The starting design was a nanobody seated against a YcxB-like protein domain-containing protein from Streptomonospora. All structures and binding effects described here were computed; none was measured in a laboratory.

Target sequence: MAWSAQEDGRQYEDAYRLQEIVGRRWLVMWGPASRRFWGFHRGPVLMAPLAAPTAPQLRDAITEAERWLPPSPH

Starting nanobody: QVQLVESGGGLVQAGGSLRLSCAASGSISGDIMMGWYRQAPGKQRELVAAIFNDGNIIYADSVKGRFTISRDNAKNTVYLQMNSLKPGDTAVYYCNLMLLLRSGADDYWGQGTQVTVSS

Computed backbone of the complex, before any changes:
Amino acid sequence: MAWSAQEDGRQYEDAYRLQEIVGRRWLVMWGPASRRFWGFHRGPVLMAPLAAPTAPQLRDAITEAERWLPPSPH
Amino acid sequence: QVQLVESGGGLVQAGGSLRLSCAASGSISGDIMMGWYRQAPGKQRELVAAIFNDGNIIYADSVKGRFTISRDNAKNTVYLQMNSLKPGDTAVYYCNLMLLLRSGADDYWGQGTQVTVSS
Repeated sequence: MAWSAQEDGRQYEDAYRLQEIVGRRWLVMWGPASRRFWGFHRGPVLMAPLAAPTAPQLRDAITEAERWLPPSPH
Repeated sequence: QVQLVESGGGLVQAGGSLRLSCAASGSISGDIMMGWYRQAPGKQRELVAAIFNDGNIIYADSVKGRFTISRDNAKNTVYLQMNSLKPGDTAVYYCNLMLLLRSGADDYWGQGTQVTVSS
């Protein structure tokens, strides 16, 4: 293949590291076709996923989104 | 452009099992998430389970260990095996397909199928 998940190793590593930072309220993934990092909120409230071209930009978007979310009960 | 057809809902006793299916048709390519959401009366729609084209899977904490999502990529069909059902699982279950695009997610929804778990 001209491209593969193995060729995106850095992006998958960045997603894994960001996943550790944001905790269990979010699922962080790399989208190899869209070339975007994606954040899916796992809480009970339905919301659109967040996307950004870099992990730091997705981190910033998650931080902003959490300002609008109800606090975790515990 | 994308159509979703759901099946498999119904009435079941607590502790029982159901299997939901959702077939997608239309223009489908790229980064794709398919999955299931549910909505009980008076509550917000919530994620149950989702599967990506690359095999990544997510589950809501409330169903982890009891529900299994799977996908037949050749048929663009996703399945939800629901075991050890509880009355709290009672809801309308909606199939969802998201096209994960550079510009954002583009959502498609099924009509919903009722799952009722009696005690």

Residues are numbered sequentially along each chain, without an antibody numbering scheme, and substitutions always refer to the binder.

In CDR1, Asp31 hydrogen-bonded to a target loop at Ala33 and Ser34. Phe52 of CDR2 and Leu100 of CDR3 lay against the target's strands, together covering its Met29, Trp38 and Phe40. The binder's Asp61 formed a salt bridge with target Arg42, while its Lys64 and Arg102 sat near like charges, target Arg42 and Arg36 respectively. This design was the first incumbent, the best so far against which a variant was judged.

## Variant 1

Gly30→Phe/Leu100→Ile/Gly104→Thr lowered predicted affinity sharply, and the complex could not be modelled reliably. Leu100 had rested on target Trp38 and Phe40, while the glycines had grazed target Ala33 and Trp38. Added bulk or altered branching could each have spoiled the fit.

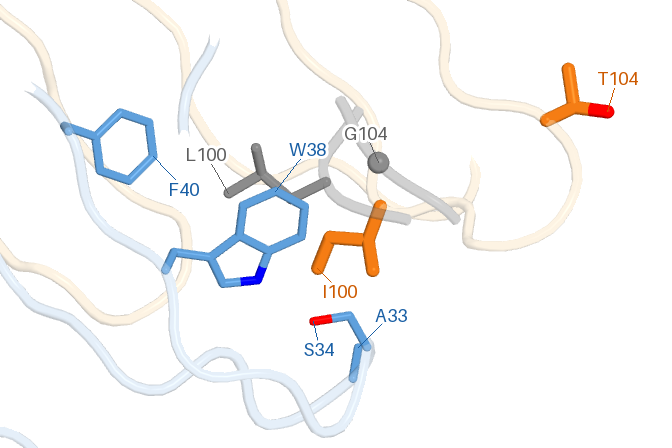
Leu100→Ile and Gly104→Thr overlaid on the earlier pose near target Trp38 and Phe40, with old side chains gray, new ones orange and target residues blue. In every panel, a dashed line is a polar contact in that particular model; the text goes by what most predictions agree on, which may be fewer bonds.

## Variant 2

With Phe52→Leu/Tyr59→Arg/Leu100→His, predicted affinity fell steeply, leaving no dependable pose. Two hydrophobic contacts with target Phe40 were altered at once. Arginine also brought positive charge to position 59, whose backbone had hydrogen-bonded to target Arg42.

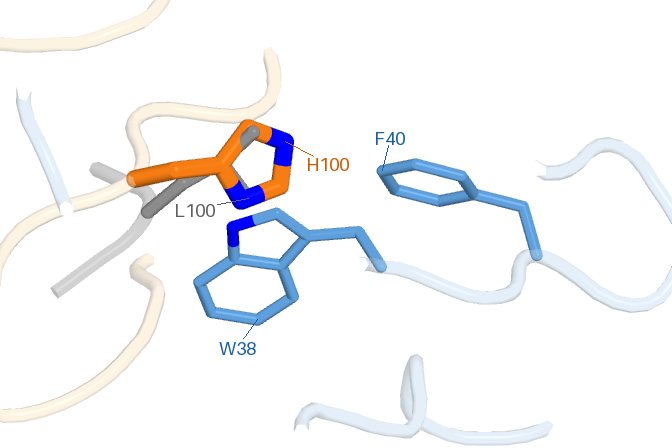
Leu100→His beside target Trp38 and Phe40.

## Variant 3

Met98→Gln left predicted affinity about level, and the incumbent stayed. Methionine had leaned on target Pro49; glutamine only brushed Pro49 and Phe40, while the binder's Trp109 gained contact with target Leu46. The position apparently tolerated a polar side chain of similar length.

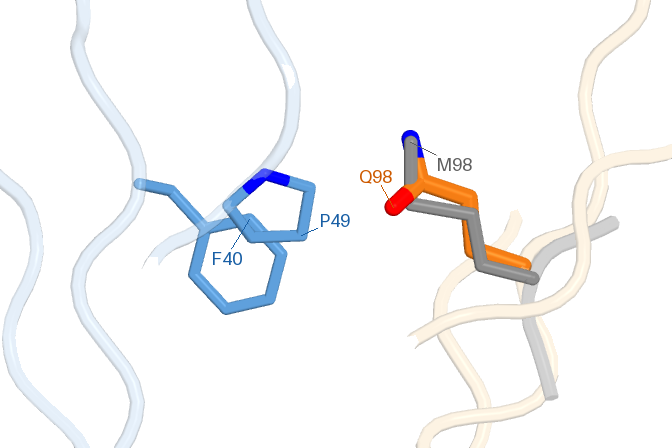
Met98→Gln with target Phe40 and Pro49.

## Variant 4

A large fall in predicted affinity followed Asp31→Ser/Ile58→Tyr/Arg102→Asn. No trustworthy pose emerged. Serine is shorter than aspartate and uncharged, so it may have failed to keep the hydrogen bonds to target Ala33 and Ser34. Contacts with target Leu27 (from Ile58) and Arg36 (from Arg102) were also at stake.

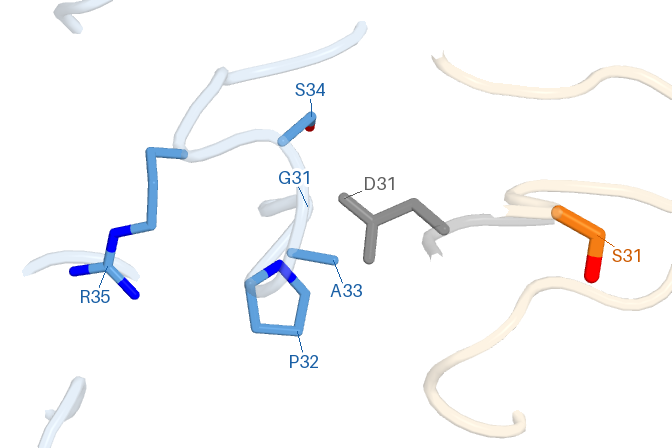
Asp31→Ser superimposed on the earlier pose at the target loop from Gly31 to Arg35.

## Variant 5

Asn56→Gly/Arg102→Asn/Ala105→Asp sent predicted affinity far down, with placement uncertain. Asn56 had only skimmed target Met29, but Ala105 had nestled against target Trp38 and Pro49. Burying a carboxylate there would be costly, perhaps outweighing any relief from removing the charge near target Arg36.

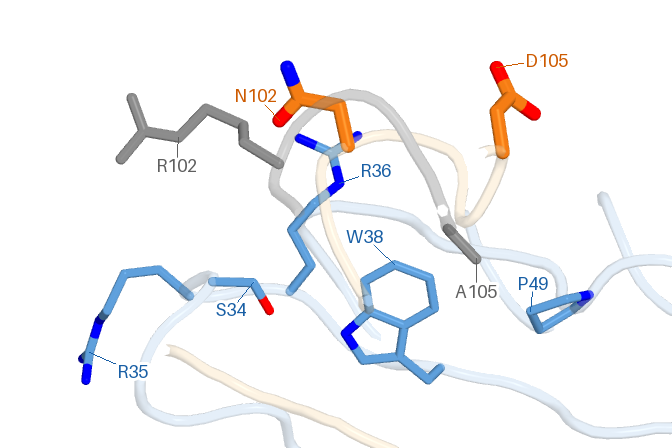
Arg102→Asn and Ala105→Asp near target Arg36, Trp38 and Pro49.

## Variant 6

Predicted affinity dropped heavily for Asp31→Thr/Leu100→Met/Arg102→Ser, which yielded no reliable complex. Threonine lacks the carboxylate that faced the target's loop, and methionine is more flexible than the leucine that fitted target Trp38 and Phe40. Their effects could not be separated from that of Ser102.

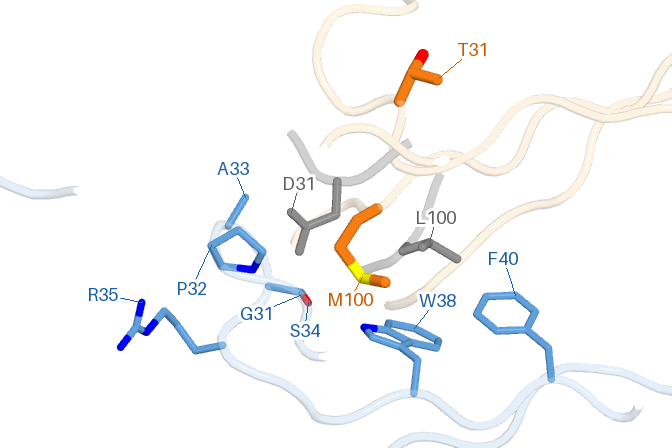
Asp31→Thr and Leu100→Met overlaid on the earlier pose by target Ala33, Ser34, Trp38 and Phe40.

## Variant 7

Met33→Ala/Met98→Gln/Arg102→Ala raised predicted affinity, and this variant became the incumbent. Position 33 gave up its contact with target Phe40, while Gln98 kept the one with target Pro49. Arg102 had pressed against target Arg36; alanine just grazed Arg36 and Ser34.

Relief of charge repulsion was a plausible cause, especially as Met98→Gln alone had been neutral, but Met33→Ala could have contributed. Earlier variants lacking Arg102 had carried other changes that may have masked any benefit.

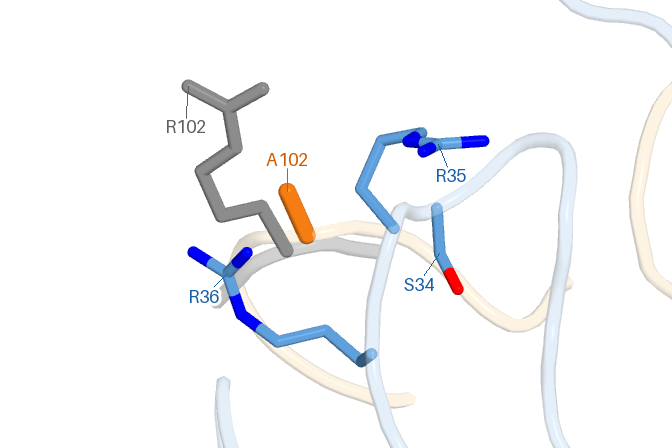
Arg102→Ala beside target Ser34, Arg35 and Arg36.

## Variant 8

Asp31→Val/Ile58→Thr/Tyr59→Gly cut predicted affinity severely, and no pose was convincing. Valine's side chain cannot hydrogen-bond to target Ala33 and Ser34 as aspartate's had. Threonine offered less hydrophobic surface to target Leu27 and Arg42, and glycine may have loosened the binder's backbone.

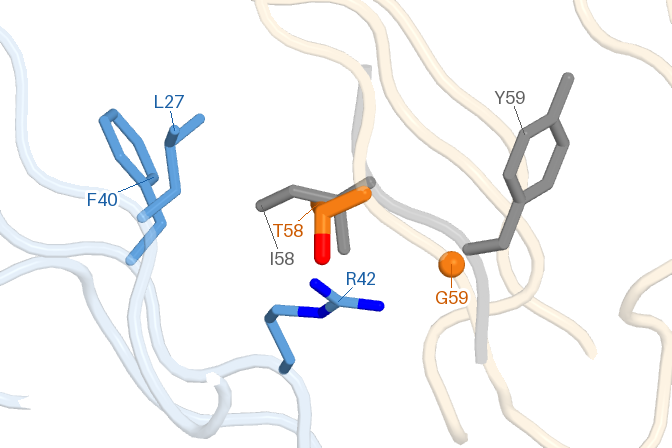
Ile58→Thr and Tyr59→Gly laid over the earlier pose near target Leu27, Phe40 and Arg42.

## Variant 9

Leu99→Arg alone produced a large drop in predicted affinity. Neither residue touched the target consistently, so the contacts offered no explanation. Leucine may have helped shape CDR3 from within.

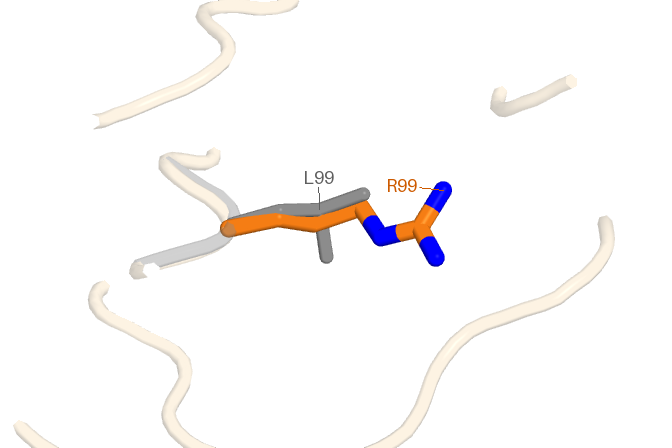
Leu99→Arg, with no target residue near enough to draw.

## Variant 10

For Asn56→Phe/Tyr59→Gln/Ala102→Thr, predicted affinity fell a long way. Phe56 still met target Leu27, Gln59 made a backbone hydrogen bond to target Arg42, and Thr102 settled against target Ser34. These reasonable-looking contacts did not account for the loss.

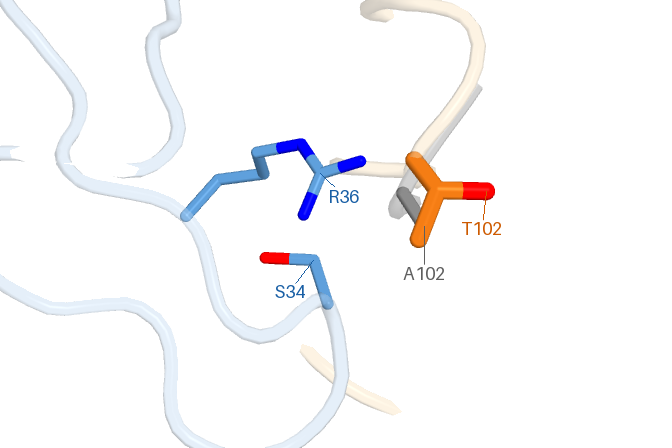
Ala102→Thr near target Ser34 and Arg36.

## Variant 11

Phe52→Ser brought predicted affinity down sharply. The ring had spanned target Leu27, Met29 and Phe40, whereas serine reached only Met29. The pose shifted: the binder's Gln98 gained target Phe40, but its Asn56 lost target Leu27 and its Ala105 lost target Trp38. This single substitution suggested that the large hydrophobic ring seated the whole binder.

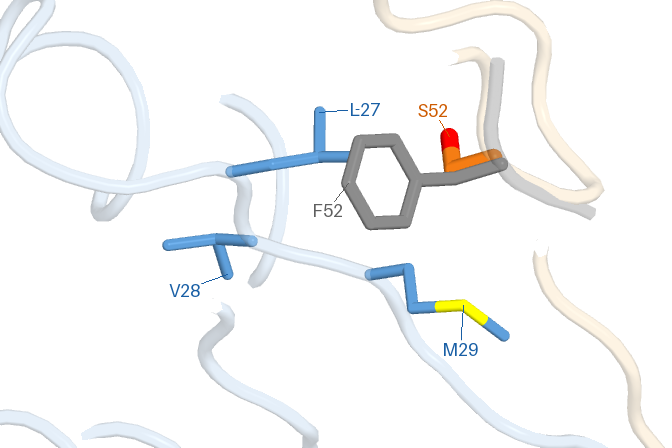
Phe52→Ser by target Leu27 and Met29, with the old binder overlaid on the new pose.

## Variant 12

Tyr59→Arg/Leu101→Val/Gly104→Arg caused a steep fall in predicted affinity and left the binder without a settled position. All three original residues had made only light contact. Arg59 might have repelled target Arg42, and Arg104 might have crowded target Trp38.

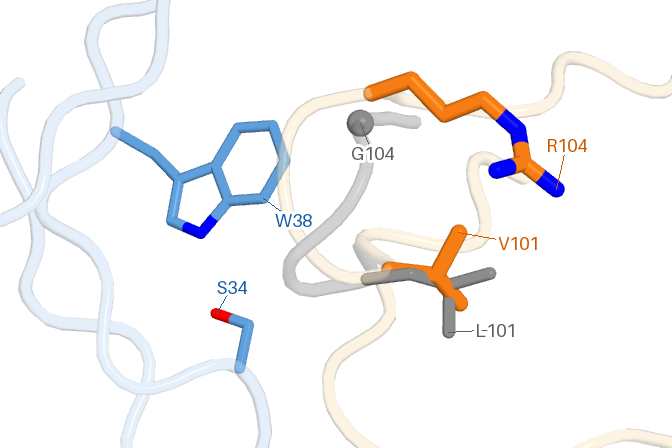
Leu101→Val and Gly104→Arg beside target Ser34 and Trp38.

## Variant 13

After Asn56→Trp, predicted affinity was far lower. Both side chains lay against target Leu27, so no lost contact explained it. Together with the earlier Phe56 variant, this hinted that a bulky ring fitted poorly here, even beside a hydrophobic partner.

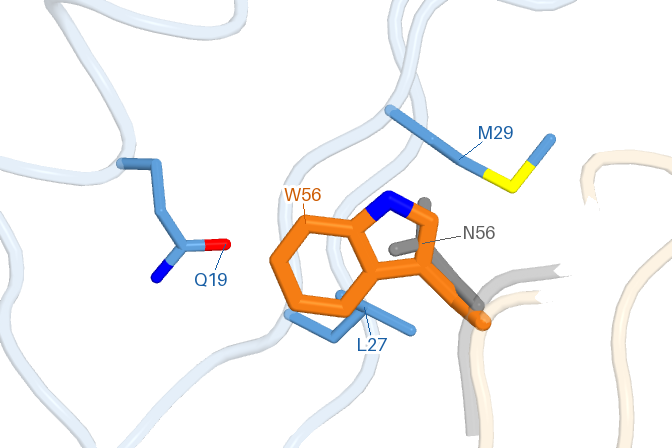
Asn56→Trp among target Gln19, Leu27 and Met29.

## Variant 14

Asn56→Ile/Ile58→Asp/Ala102→Trp greatly reduced predicted affinity, with no credible pose. Asp58 could in principle have paired with target Arg42, but it replaced a hydrophobic contact with target Leu27, which Asn56 had also touched. Tryptophan meanwhile put considerable bulk near target Ser34 and Arg36.

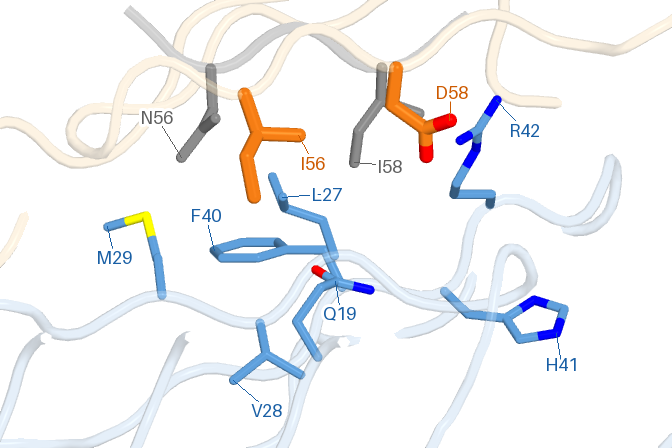
Ile58→Asp and Asn56→Ile superimposed on the earlier pose near target Leu27, Met29 and Arg42.

## Variant 15

Predicted affinity plunged with Gly30→Pro/Leu100→Phe/Gly104→Asn, and the docking was uncertain. Phenylalanine may have been too large for leucine's place against target Trp38 and Phe40. Replacing two glycines could equally have restricted the binder's loops.

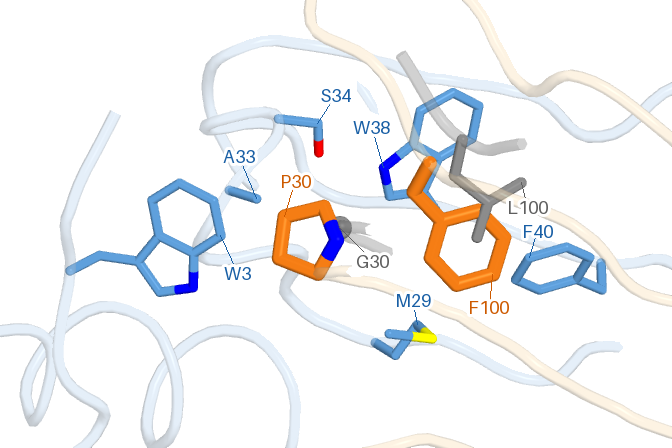
Leu100→Phe and Gly30→Pro with target Ala33, Ser34, Trp38 and Phe40.

## Variant 16

Tyr59→Leu made little difference to predicted affinity and was not kept. A glancing contact with target Arg42 disappeared. The ring seemed dispensable, consistent with this position having hydrogen-bonded through its backbone in other models.

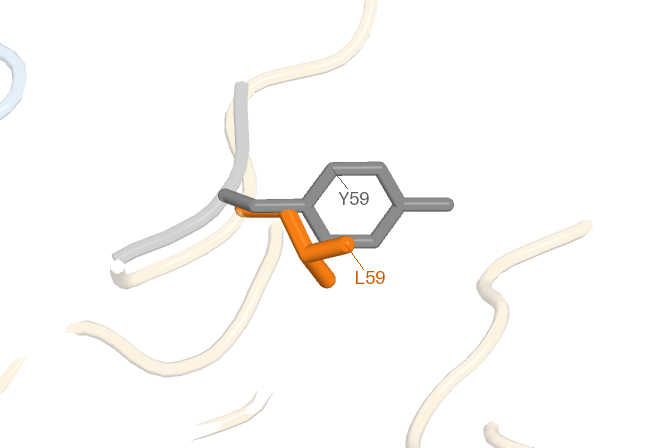
Tyr59→Leu, with no target residue within drawing range.

## Variant 17

Leu100→His by itself drove predicted affinity far down, leaving no reliable pose. Leucine had offered a nonpolar surface to target Trp38 and Phe40, which a flat, polar imidazole would match poorly. Variants carrying isoleucine, methionine or phenylalanine here had also fared badly, so shape may have mattered too, although each included other substitutions.

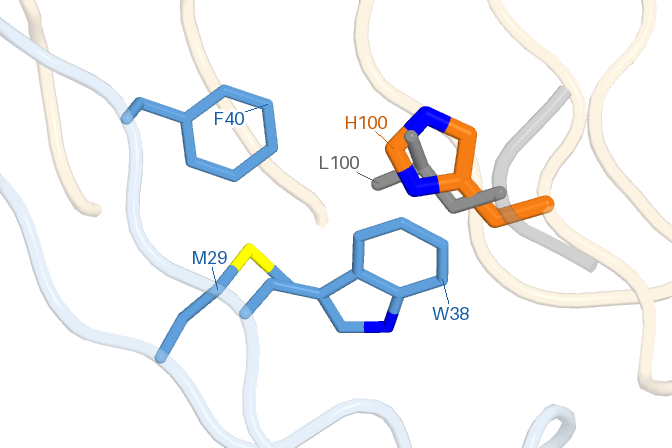
Leu100→His near target Met29, Trp38 and Phe40.

## Variant 18

Predicted affinity rose with Asn53→Ser, making this variant the incumbent. Asparagine had made no lasting target contact, and serine touched target Met29 only lightly. That seemed too little to explain the gain; the smaller residue may have helped CDR2 settle beside Phe52.

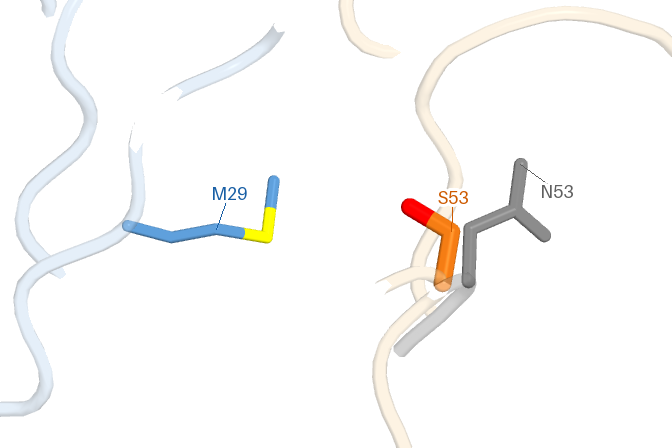
Asn53→Ser next to target Met29.

## Variant 19

Asp54→Asn/Leu101→Tyr/Ser103→Asp lowered predicted affinity. Position 54 still met target Met29, position 101 still brushed target Ser34 and Trp38, and position 103 remained out of contact. Elsewhere, the binder's Tyr59 gained a backbone hydrogen bond to target Arg42, but its Ala105 lost target Pro49, possibly reflecting a less favorable CDR3 arrangement.

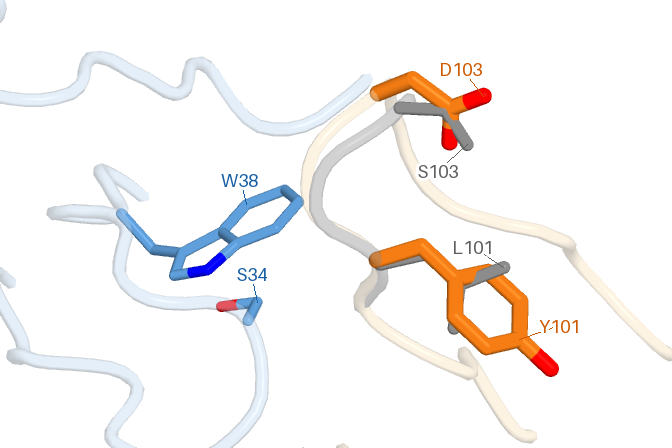
Leu101→Tyr and Ser103→Asp with target Ser34 and Trp38.

## The resulting design

Variant 18 was the best overall, carrying Met33→Ala/Asn53→Ser/Met98→Gln/Arg102→Ala. Its predicted affinity was far above that of the start, and its interface was modelled with confidence.

Final nanobody: QVQLVESGGGLVQAGGSLRLSCAASGSISGDIAMGWYRQAPGKQRELVAAIFSDGNIIYADSVKGRFTISRDNAKNTVYLQMNSLKPGDTAVYYCNLQLLLASGADDYWGQGTQVTVSS

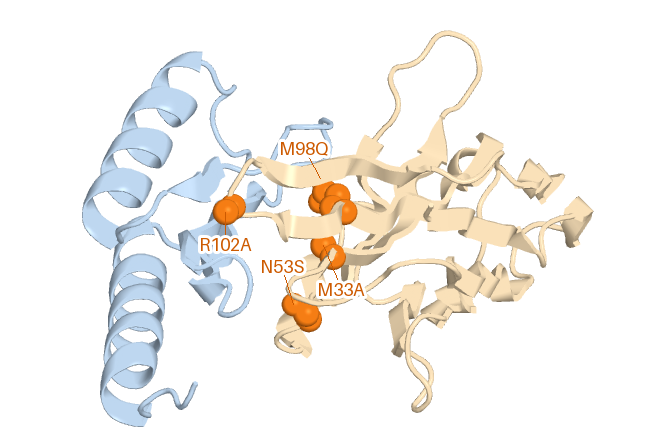
The final complex, with the target pale blue, the binder pale orange and side chains changed from the start as orange spheres.

## What this target wants

The predictions favor hydrophobic cover for the target's strands: a large ring at binder position 52 across target Leu27, Met29 and Phe40, and leucine at 100 against target Trp38 and Phe40. Single substitutions supported both. They also favor keeping the binder's Asp31 for hydrogen bonds to target Ala33 and Ser34, Ile58 against target Leu27, and a small, nonpolar Ala105 by target Trp38 and Pro49, though these were only changed in combinations. Framework residues completed the modelled interface, with Tyr37 and Trp109 on target Leu46, and Glu46 on target Pro44.

Around that core, the predictions favor modest side chains: serine at binder position 53, asparagine at 56 and, less certainly, alanine at 102 beside target Arg36. Positions 59 and 98 allowed some latitude. The models argue against a small polar residue at 52, histidine at 100, bulky rings at 56, arginine at 99 and, tentatively, positive charge facing the target's arginines.